# Designing a nanobody against a Eubacteriales peptidylprolyl isomerase

The target is a peptidylprolyl isomerase from Eubacteriales, possibly a single domain of it: MTAEYRVRRESLMKAIEKIENGAQEYRIGNRTVRRADLASLYAELERVEAKLSQLERPSITAAVLPRRR

The starting nanobody, numbered sequentially along its chain: EVQLVESGGGLVQPGGSLTLSCAASGFTLSDDRMAWYRQAPGKKRELVAAIAKEKGAVYMDSVKGRFTISRDNAKNSVYLQMNSLRAEDTAVYYCARLNIKGMSNRSWGQGTLVTVSS

Co-folded model of the target and the binder:
């Protein structure tokens, strides 16, 4: 499960990079994304990053602590 | 050492405008994707706008048409122009360096508080 989210994160990051560097479209699996999709790609990336934060944190909780460092 | 310092927050009336600044040090801004996030009380931090390494800005729907992100690579700074402010925009605003390679290298500033209140 964590590995799937890491792969998805990398795919999203690559798509964003290619489109921002001039590509008109980019393929993610069976899906084609274009410059008009950038906002949704960033939103999707944020959701994946949030999920990875949950999955990659040790289960011991001082969860009220600042997330930074 | 990477540092990001936000400034420009304050109290403003609804419909007002405010410009946030983010001064970067410890890295050359021109090679990084930068973003503004915000965190309202009791809510998760959310992306507001992002700006590409060279050009191109992306805005979340809640701020599109009202906020403008920009960068000045000569000053190593990122800005967020906020117009037509609403009570819902009240939050601590954070500048962030987005690391495409992973979550471990995203750097945050301390944040600057924006309060929109009648």
């Amino acid at each position: 499960m964590t590995a799937e989210y890491r792969v998805r994160r990398e795919s999203l990051m690559k798509a964003i990079e290619k489109i921002e560097n001039g590509a008109q479209e980019y393929r993610i699996g069976n899906r084609t994304v274009r410059r008009a999709d950038l906002a949704s790609l960033y939103a999707e990336l944020e959701r994946v990053e949030a999920k990875l934060s949950q999955l990659e944190r040790p289960s011991i909780t001082a969860a009220v602590l600042p997330r930074r460092r | 050492e990477v540092q990001l310092v936000e400034s420009g927050g304050g109290l403003v009336q609804p419909g007002g405008s405010l410009t946030l600044s983010c001064a970067a040090s410890g890295f050359t801004l021109s090679d990084d994707r930068m973003a503004w996030y915000r965190q309202a009380p009791g809510k998760k931090r959310e992306l507001v706008a992002a700006i590409a390494k060279e050009k191109g800005a992306v805005y979340m729907d809640s701020v599109k048409g009202r906020f403008t992100i920009s960068r000045d690579n000569a000053k190593n700074s990122v800005y967020l122009q906020m117009n037509s402010l609403r009570a819902e925009d009240t939050a601590v605003y954070y500048c962030a360096r987005l690391n495409i390679k992973g979550m471990s290298n995203r750097s945050w500033g301390q944040g600057t508080l924006v309060t929109v209140s009648s």

Every structure and binding outcome here comes from computation, not from experiment.

## CDR2 and the target surface around A39

Trial 1 substitutes A52G and V58A in the binder's CDR2. In this variant, the interaction with the target is predicted to be weakened, so the starting design remains the incumbent, the best design so far. In the incumbent, binder A52 rests against target E20, while V58 sits on target L38, A39 and Y42. The variant has no reliable modelled placement. Both substitutions remove nonpolar surface, which may explain the loss, but their effects cannot be separated.

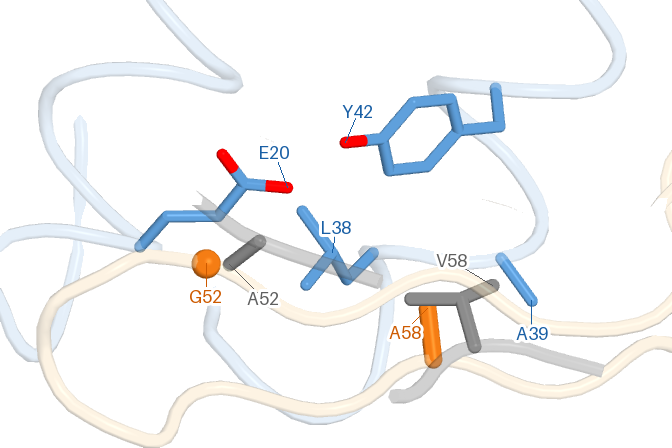
A52G and V58A beside target E20, L38, A39 and Y42, with old side chains gray, new ones orange and target residues blue. Each close-up shows one of several predicted models, with close polar atoms joined by dashes; some don't hold up in repeat predictions, and the text doesn't count them.

Trial 2 pairs V58A with M103P in CDR3. It seems from the prediction that this variant binds less strongly than the incumbent. Binder M103 only grazes target E49, but proline could alter the loop's backbone, while alanine offers less surface than valine at position 58. The new contacts are uncertain, and either substitution could be responsible.

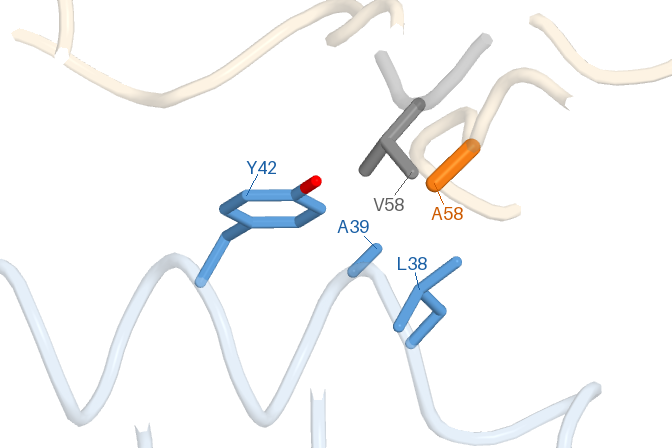
V58A beside target L38, A39 and Y42.

Trial 3 tests V58R alone, and the computed verdict is detrimental. A long, charged side chain replaces the compact valine that lies against target L38, A39 and Y42. No dependable pose emerges, but arginine is plausibly a poor match for this largely nonpolar patch in both size and charge.

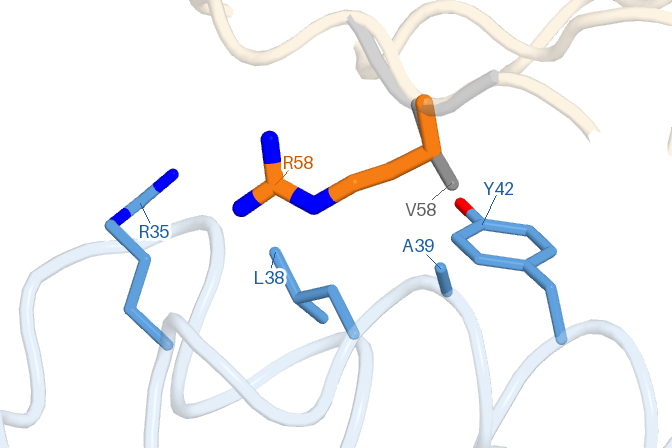
V58R laid onto the earlier design's pose, with target R35, L38, A39 and Y42.

Trial 4, V58L with Y59W: a worse binder by prediction. Leucine keeps position 58 hydrophobic but changes its branching and reach. Tryptophan enlarges the neighbouring CDR2 position, where Y59 just brushes target A39. Crowding is a possible cause, although the variant cannot be placed well enough to confirm it.

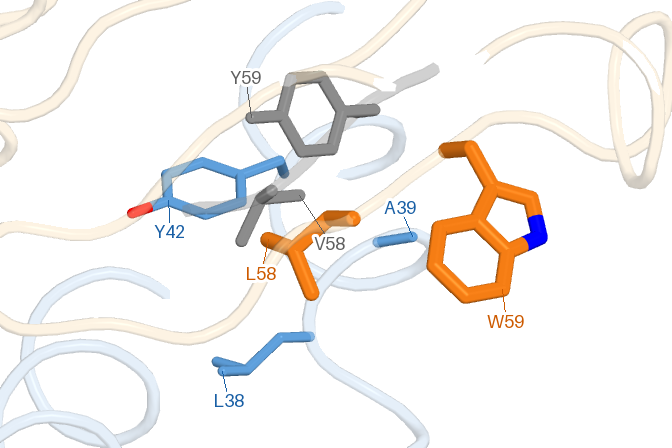
V58L and Y59W beside target L38, A39 and Y42.

## The CDR loops against the target helices

Trial 5 makes I100L and R106F in CDR3. The pair is predicted to be favorable for binding, and the variant becomes the incumbent. Binder L100 keeps the contact that isoleucine makes with target M13 and also reaches E17. Position 106 gives up a salt bridge to target E46 and instead lays an aromatic ring against target L45, E46 and E49. Glutamates have methylene groups beneath their charged tips, so even an acidic stretch of helix can support a ring.

The whole pose also shifts. Binder Y37 moves its hydrogen bond from target E46 to the backbone of target Y42, binder L47 gains target A39, and binder L98 gains target L45. Binder A52 and M60 lose their packing against target E20 and A39, respectively. Broader packing appears to outweigh the lost salt bridge, though neither substitution can take the credit alone.

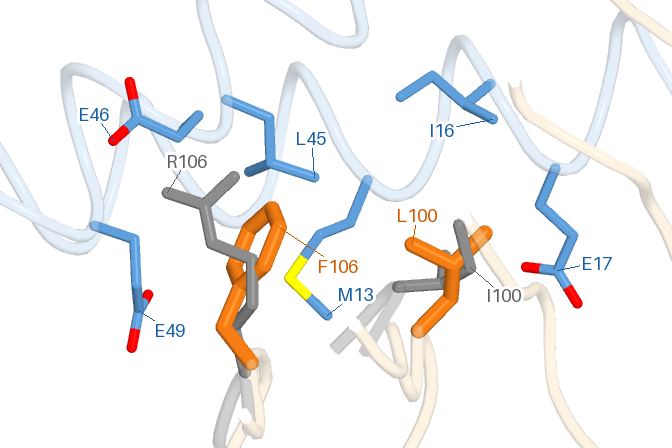
I100L and R106F, with the old binder laid onto the new pose beside target M13, I16, E17, L45, E46 and E49.

Trial 6 combines R33H in CDR1 with N99E in CDR3. If the binder undergoes these substitutions, its complex with the target is expected to form far less readily. Binder R33 lies against target E20 and Y42 and forms a salt bridge with E20, whereas N99 has no consistent partner. The variant's position is unresolved. A shorter, mostly neutral histidine probably loses the bridge, and the added glutamate may also be unwelcome near an acidic surface.

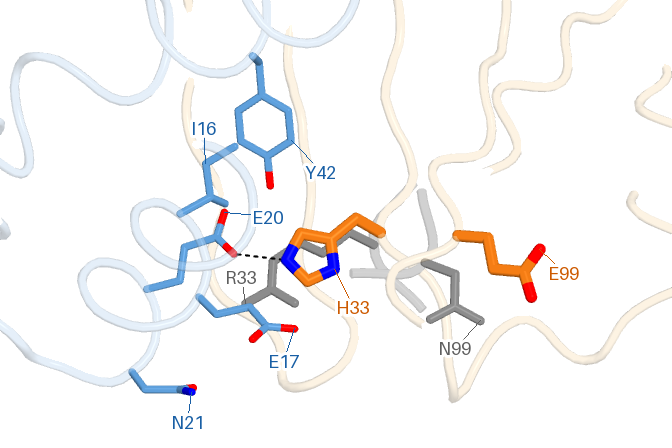
R33H and N99E beside target I16, E17, E20, N21 and Y42.

Trial 7 makes V58W. In this variant, the modelled interaction with the target is weakened. In the incumbent's shifted pose, binder V58 leans on target L38, while the tryptophan variant yields no trustworthy arrangement. Together with V58R, this suggests limited room for a large side chain.

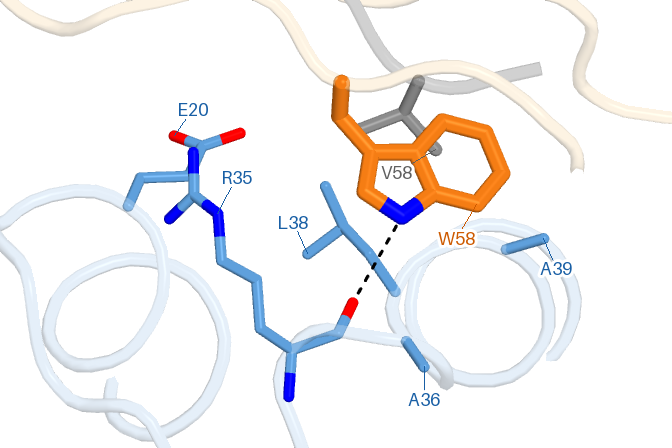
V58W beside target E20, R35, A36, L38 and A39.

Trial 8 makes L100A, and the computation suggests that this variant binds less strongly than the incumbent. Leucine spans target M13 and E17, but alanine scarcely reaches M13. Binder L98 also loses target L45, and a new contact between binder R33 and target I16 evidently does not compensate. Position 100 appears to need enough length to reach the helix.

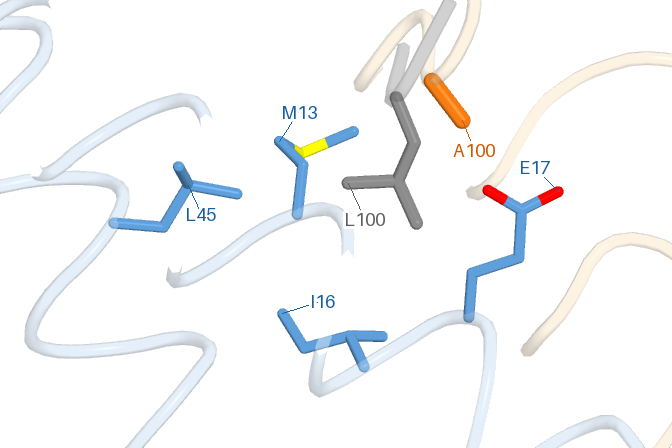
L100A beside target M13, I16, E17 and L45.

Trial 9 tests V58A alone. The computed verdict is inconsequential, and the incumbent keeps valine. Alanine retains the contact with target L38 and adds A39, while binder A52 regains target E20. A smaller side chain may let CDR2 settle closer. This cautions against blaming V58A for trials 1 and 2, although those trials begin from a different sequence and pose.

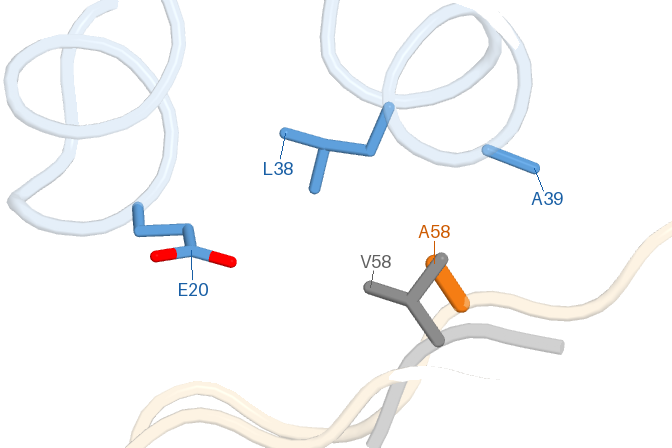
V58A beside target E20, L38 and A39.

## The target surfaces around M13, L45 and E20

Trial 10, N105L in CDR3: a better binder by prediction, and the new incumbent. Asparagine only skims target R9, M13 and E49. Leucine nestles against all of them and against target L45, although binder L98 loses its own contact with L45. The likely benefit is a nonpolar side chain covering methionine, leucine and the aliphatic stems of the charged residues around them.

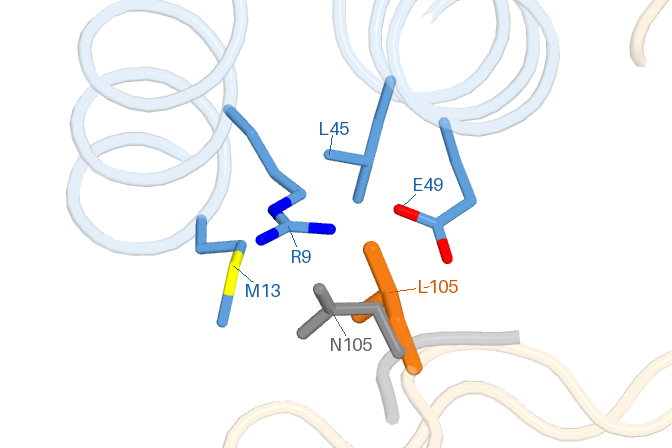
N105L beside target R9, M13, L45 and E49.

Trial 11 makes R33I and Y59L, a pair predicted to be unfavorable for binding. Binder I33 touches target Y42 but loses arginine's packing and salt bridge with target E20. Position 59 loses its faint contact with target A39, while binder L98 regains target L45. The missing salt bridge is the likeliest cause, though the trial does not isolate it.

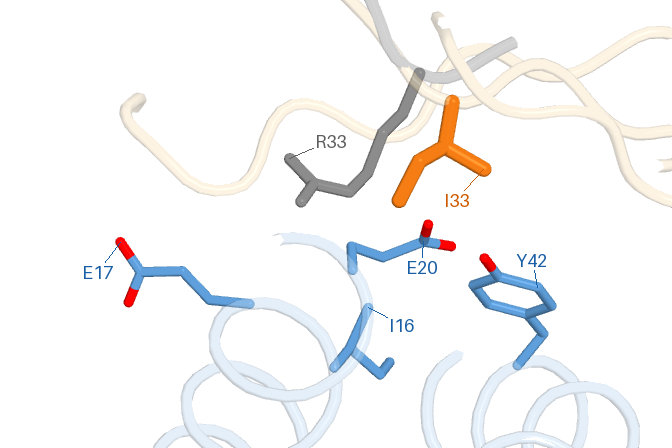
R33I beside target I16, E17, E20 and Y42.

Trial 12 makes L98W and L105D in CDR3. With these substitutions, the complex is expected to form far less readily. In the incumbent, binder L98 meets target Y42, and L105 covers target R9, M13, L45 and E49. The variant has no convincing pose. Aspartate would put a negative charge beside nonpolar residues and E49, and tryptophan might crowd Y42, so either could contribute.

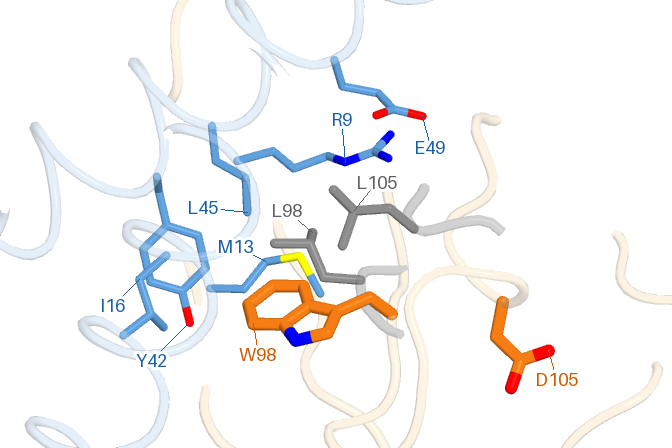
L98W and L105D laid onto the earlier design's pose, with target R9, M13, I16, Y42, L45 and E49.

Trial 13 combines R33H with G56N in CDR2. In this variant, the predicted interaction is greatly weakened. The incumbent's R33 pairs with target E20, while its G56 lightly touches target R35. The new contacts cannot be assigned. Another large loss involving R33H points toward the salt bridge, but replacing a flexible glycine may carry its own cost.

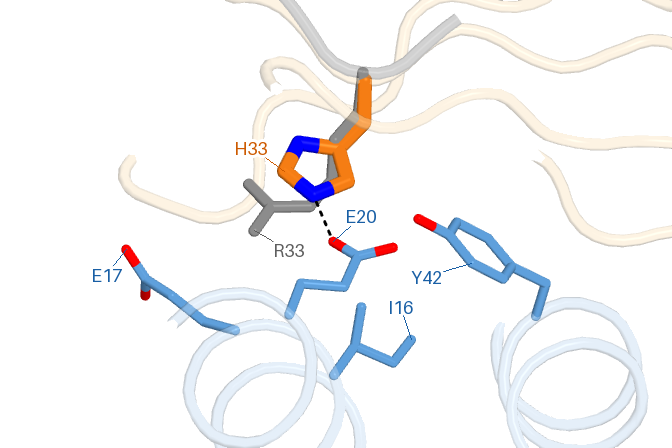
R33H beside target I16, E17, E20 and Y42.

Trial 14 makes F106V. As modelled, this variant seems to bind far less strongly than the incumbent. The binder's phenylalanine stretches across target L45, E46 and E49, and with valine no clear binding mode is found. Hydrophobicity alone is apparently insufficient here, and the ring's reach and flat surface probably matter.

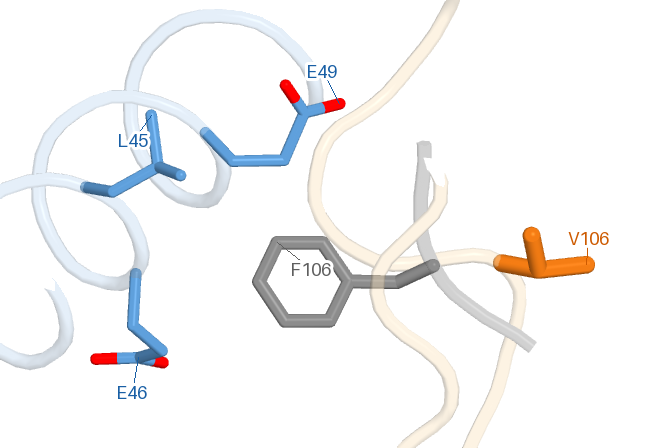
F106V beside target L45, E46 and E49.

Trial 15 tests L105P. The predicted effect is inconsequential, and leucine stays. Proline still lies against target R9, M13 and E49 but gives up target L45, which binder L98 picks up. The backbone of binder M103 also gains a hydrogen bond to target R9. These exchanges seem to balance, suggesting that position 105 accepts more than one nonpolar shape.

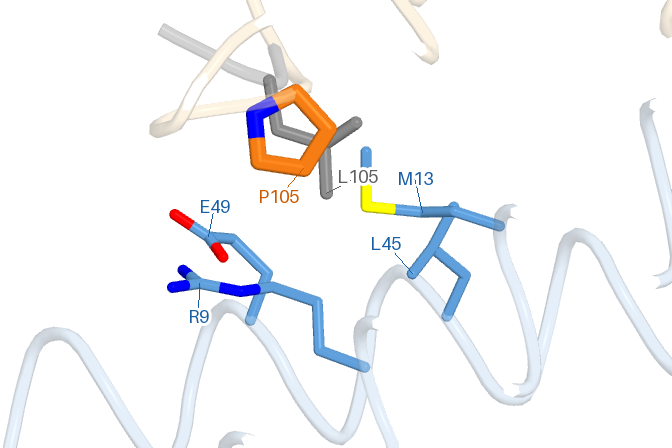
L105P beside target R9, M13, L45 and E49.

## CDR2 near target E20 and R35

Trial 16, E54K with G56I: a better binder by computation, and both substitutions enter the incumbent. Binder E54 has no stable partner, whereas K54 just reaches target E20 and N21. Binder I56 rests on target R35, which glycine hardly meets. Binder R33 and A52 gain contact with target Y42, and the backbone of binder K53 gains a hydrogen bond to target E20, while binder R45 loses its packing against target E46. The charge reversal may suit the acidic E20, and isoleucine may cover the stem of R35, but their shares of the gain are unknown.

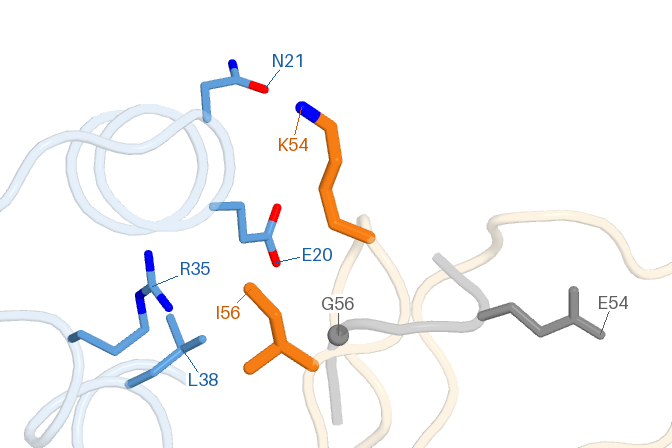
E54K and G56I beside target E20, N21, R35 and L38.

Trial 17 makes A52G and K53S, which together are predicted to be strongly unfavorable for binding. Binder A52 fits against target E20 and Y42, but glycine keeps only a trace of contact with E20. Binder K53 lies along E20 and hydrogen bonds to it through its backbone, whereas serine makes no lasting contact. New contacts from binder I56 to target E20 and from binder V58 to target Y42 do not make up the difference. Serine has the same backbone groups as lysine, so the lost bond suggests that the loop moves or loosens.

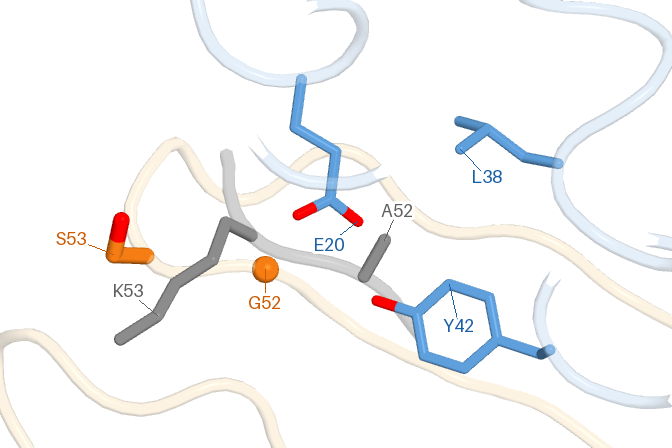
A52G and K53S beside target E20, L38 and Y42.

## The interface as a whole

The best design is that of trial 16, carrying E54K, G56I, I100L, N105L and R106F. It is predicted to bind far better than the starting nanobody, with moderate confidence in its modelled interface.

Its sequence: EVQLVESGGGLVQPGGSLTLSCAASGFTLSDDRMAWYRQAPGKKRELVAAIAKKKIAVYMDSVKGRFTISRDNAKNSVYLQMNSLRAEDTAVYYCARLNLKGMSLFSWGQGTLVTVSS

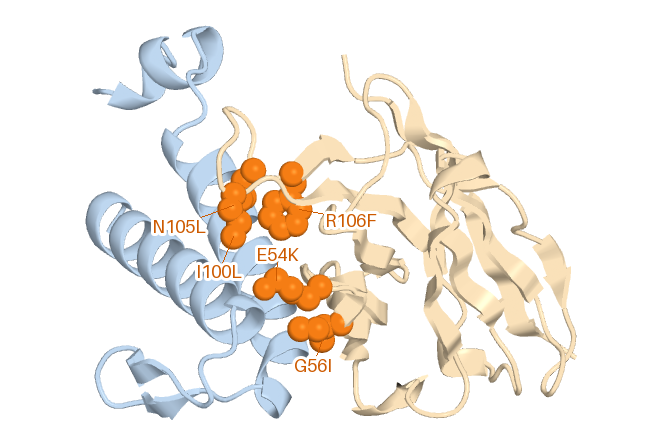
The whole final complex, with the target pale blue, the binder pale orange and the side chains that differ from the start as orange spheres.

The predictions favor a CDR3 that spreads nonpolar surface over the target helices. That means a broad ring such as phenylalanine at binder position 106 against target L45, E46 and E49, a side chain with leucine's reach at 100 against target M13 and E17, and leucine or proline at 105 near target R9 and E49.

Around target E20, they favor keeping binder R33 for its salt bridge and A52 and K53 for close packing and a backbone hydrogen bond, with lysine at 54 nearby and isoleucine at 56 against target R35. All of this evidence comes from paired substitutions. Binder position 58 is best kept small, as valine or alanine, against target L38 and A39. Binder Y37, L47, A50 and L98 surround target Y42, while binder R45 forms a salt bridge with target E46 and binder W108 lies against it, although none of these is tested alone.

The predictions argue against bulky residues at binder position 58 and against shortening 100 or 106. Less directly, they also discourage replacing R33, trimming 52 and 53 together, and combining a negative charge at 105 with extra bulk at 98.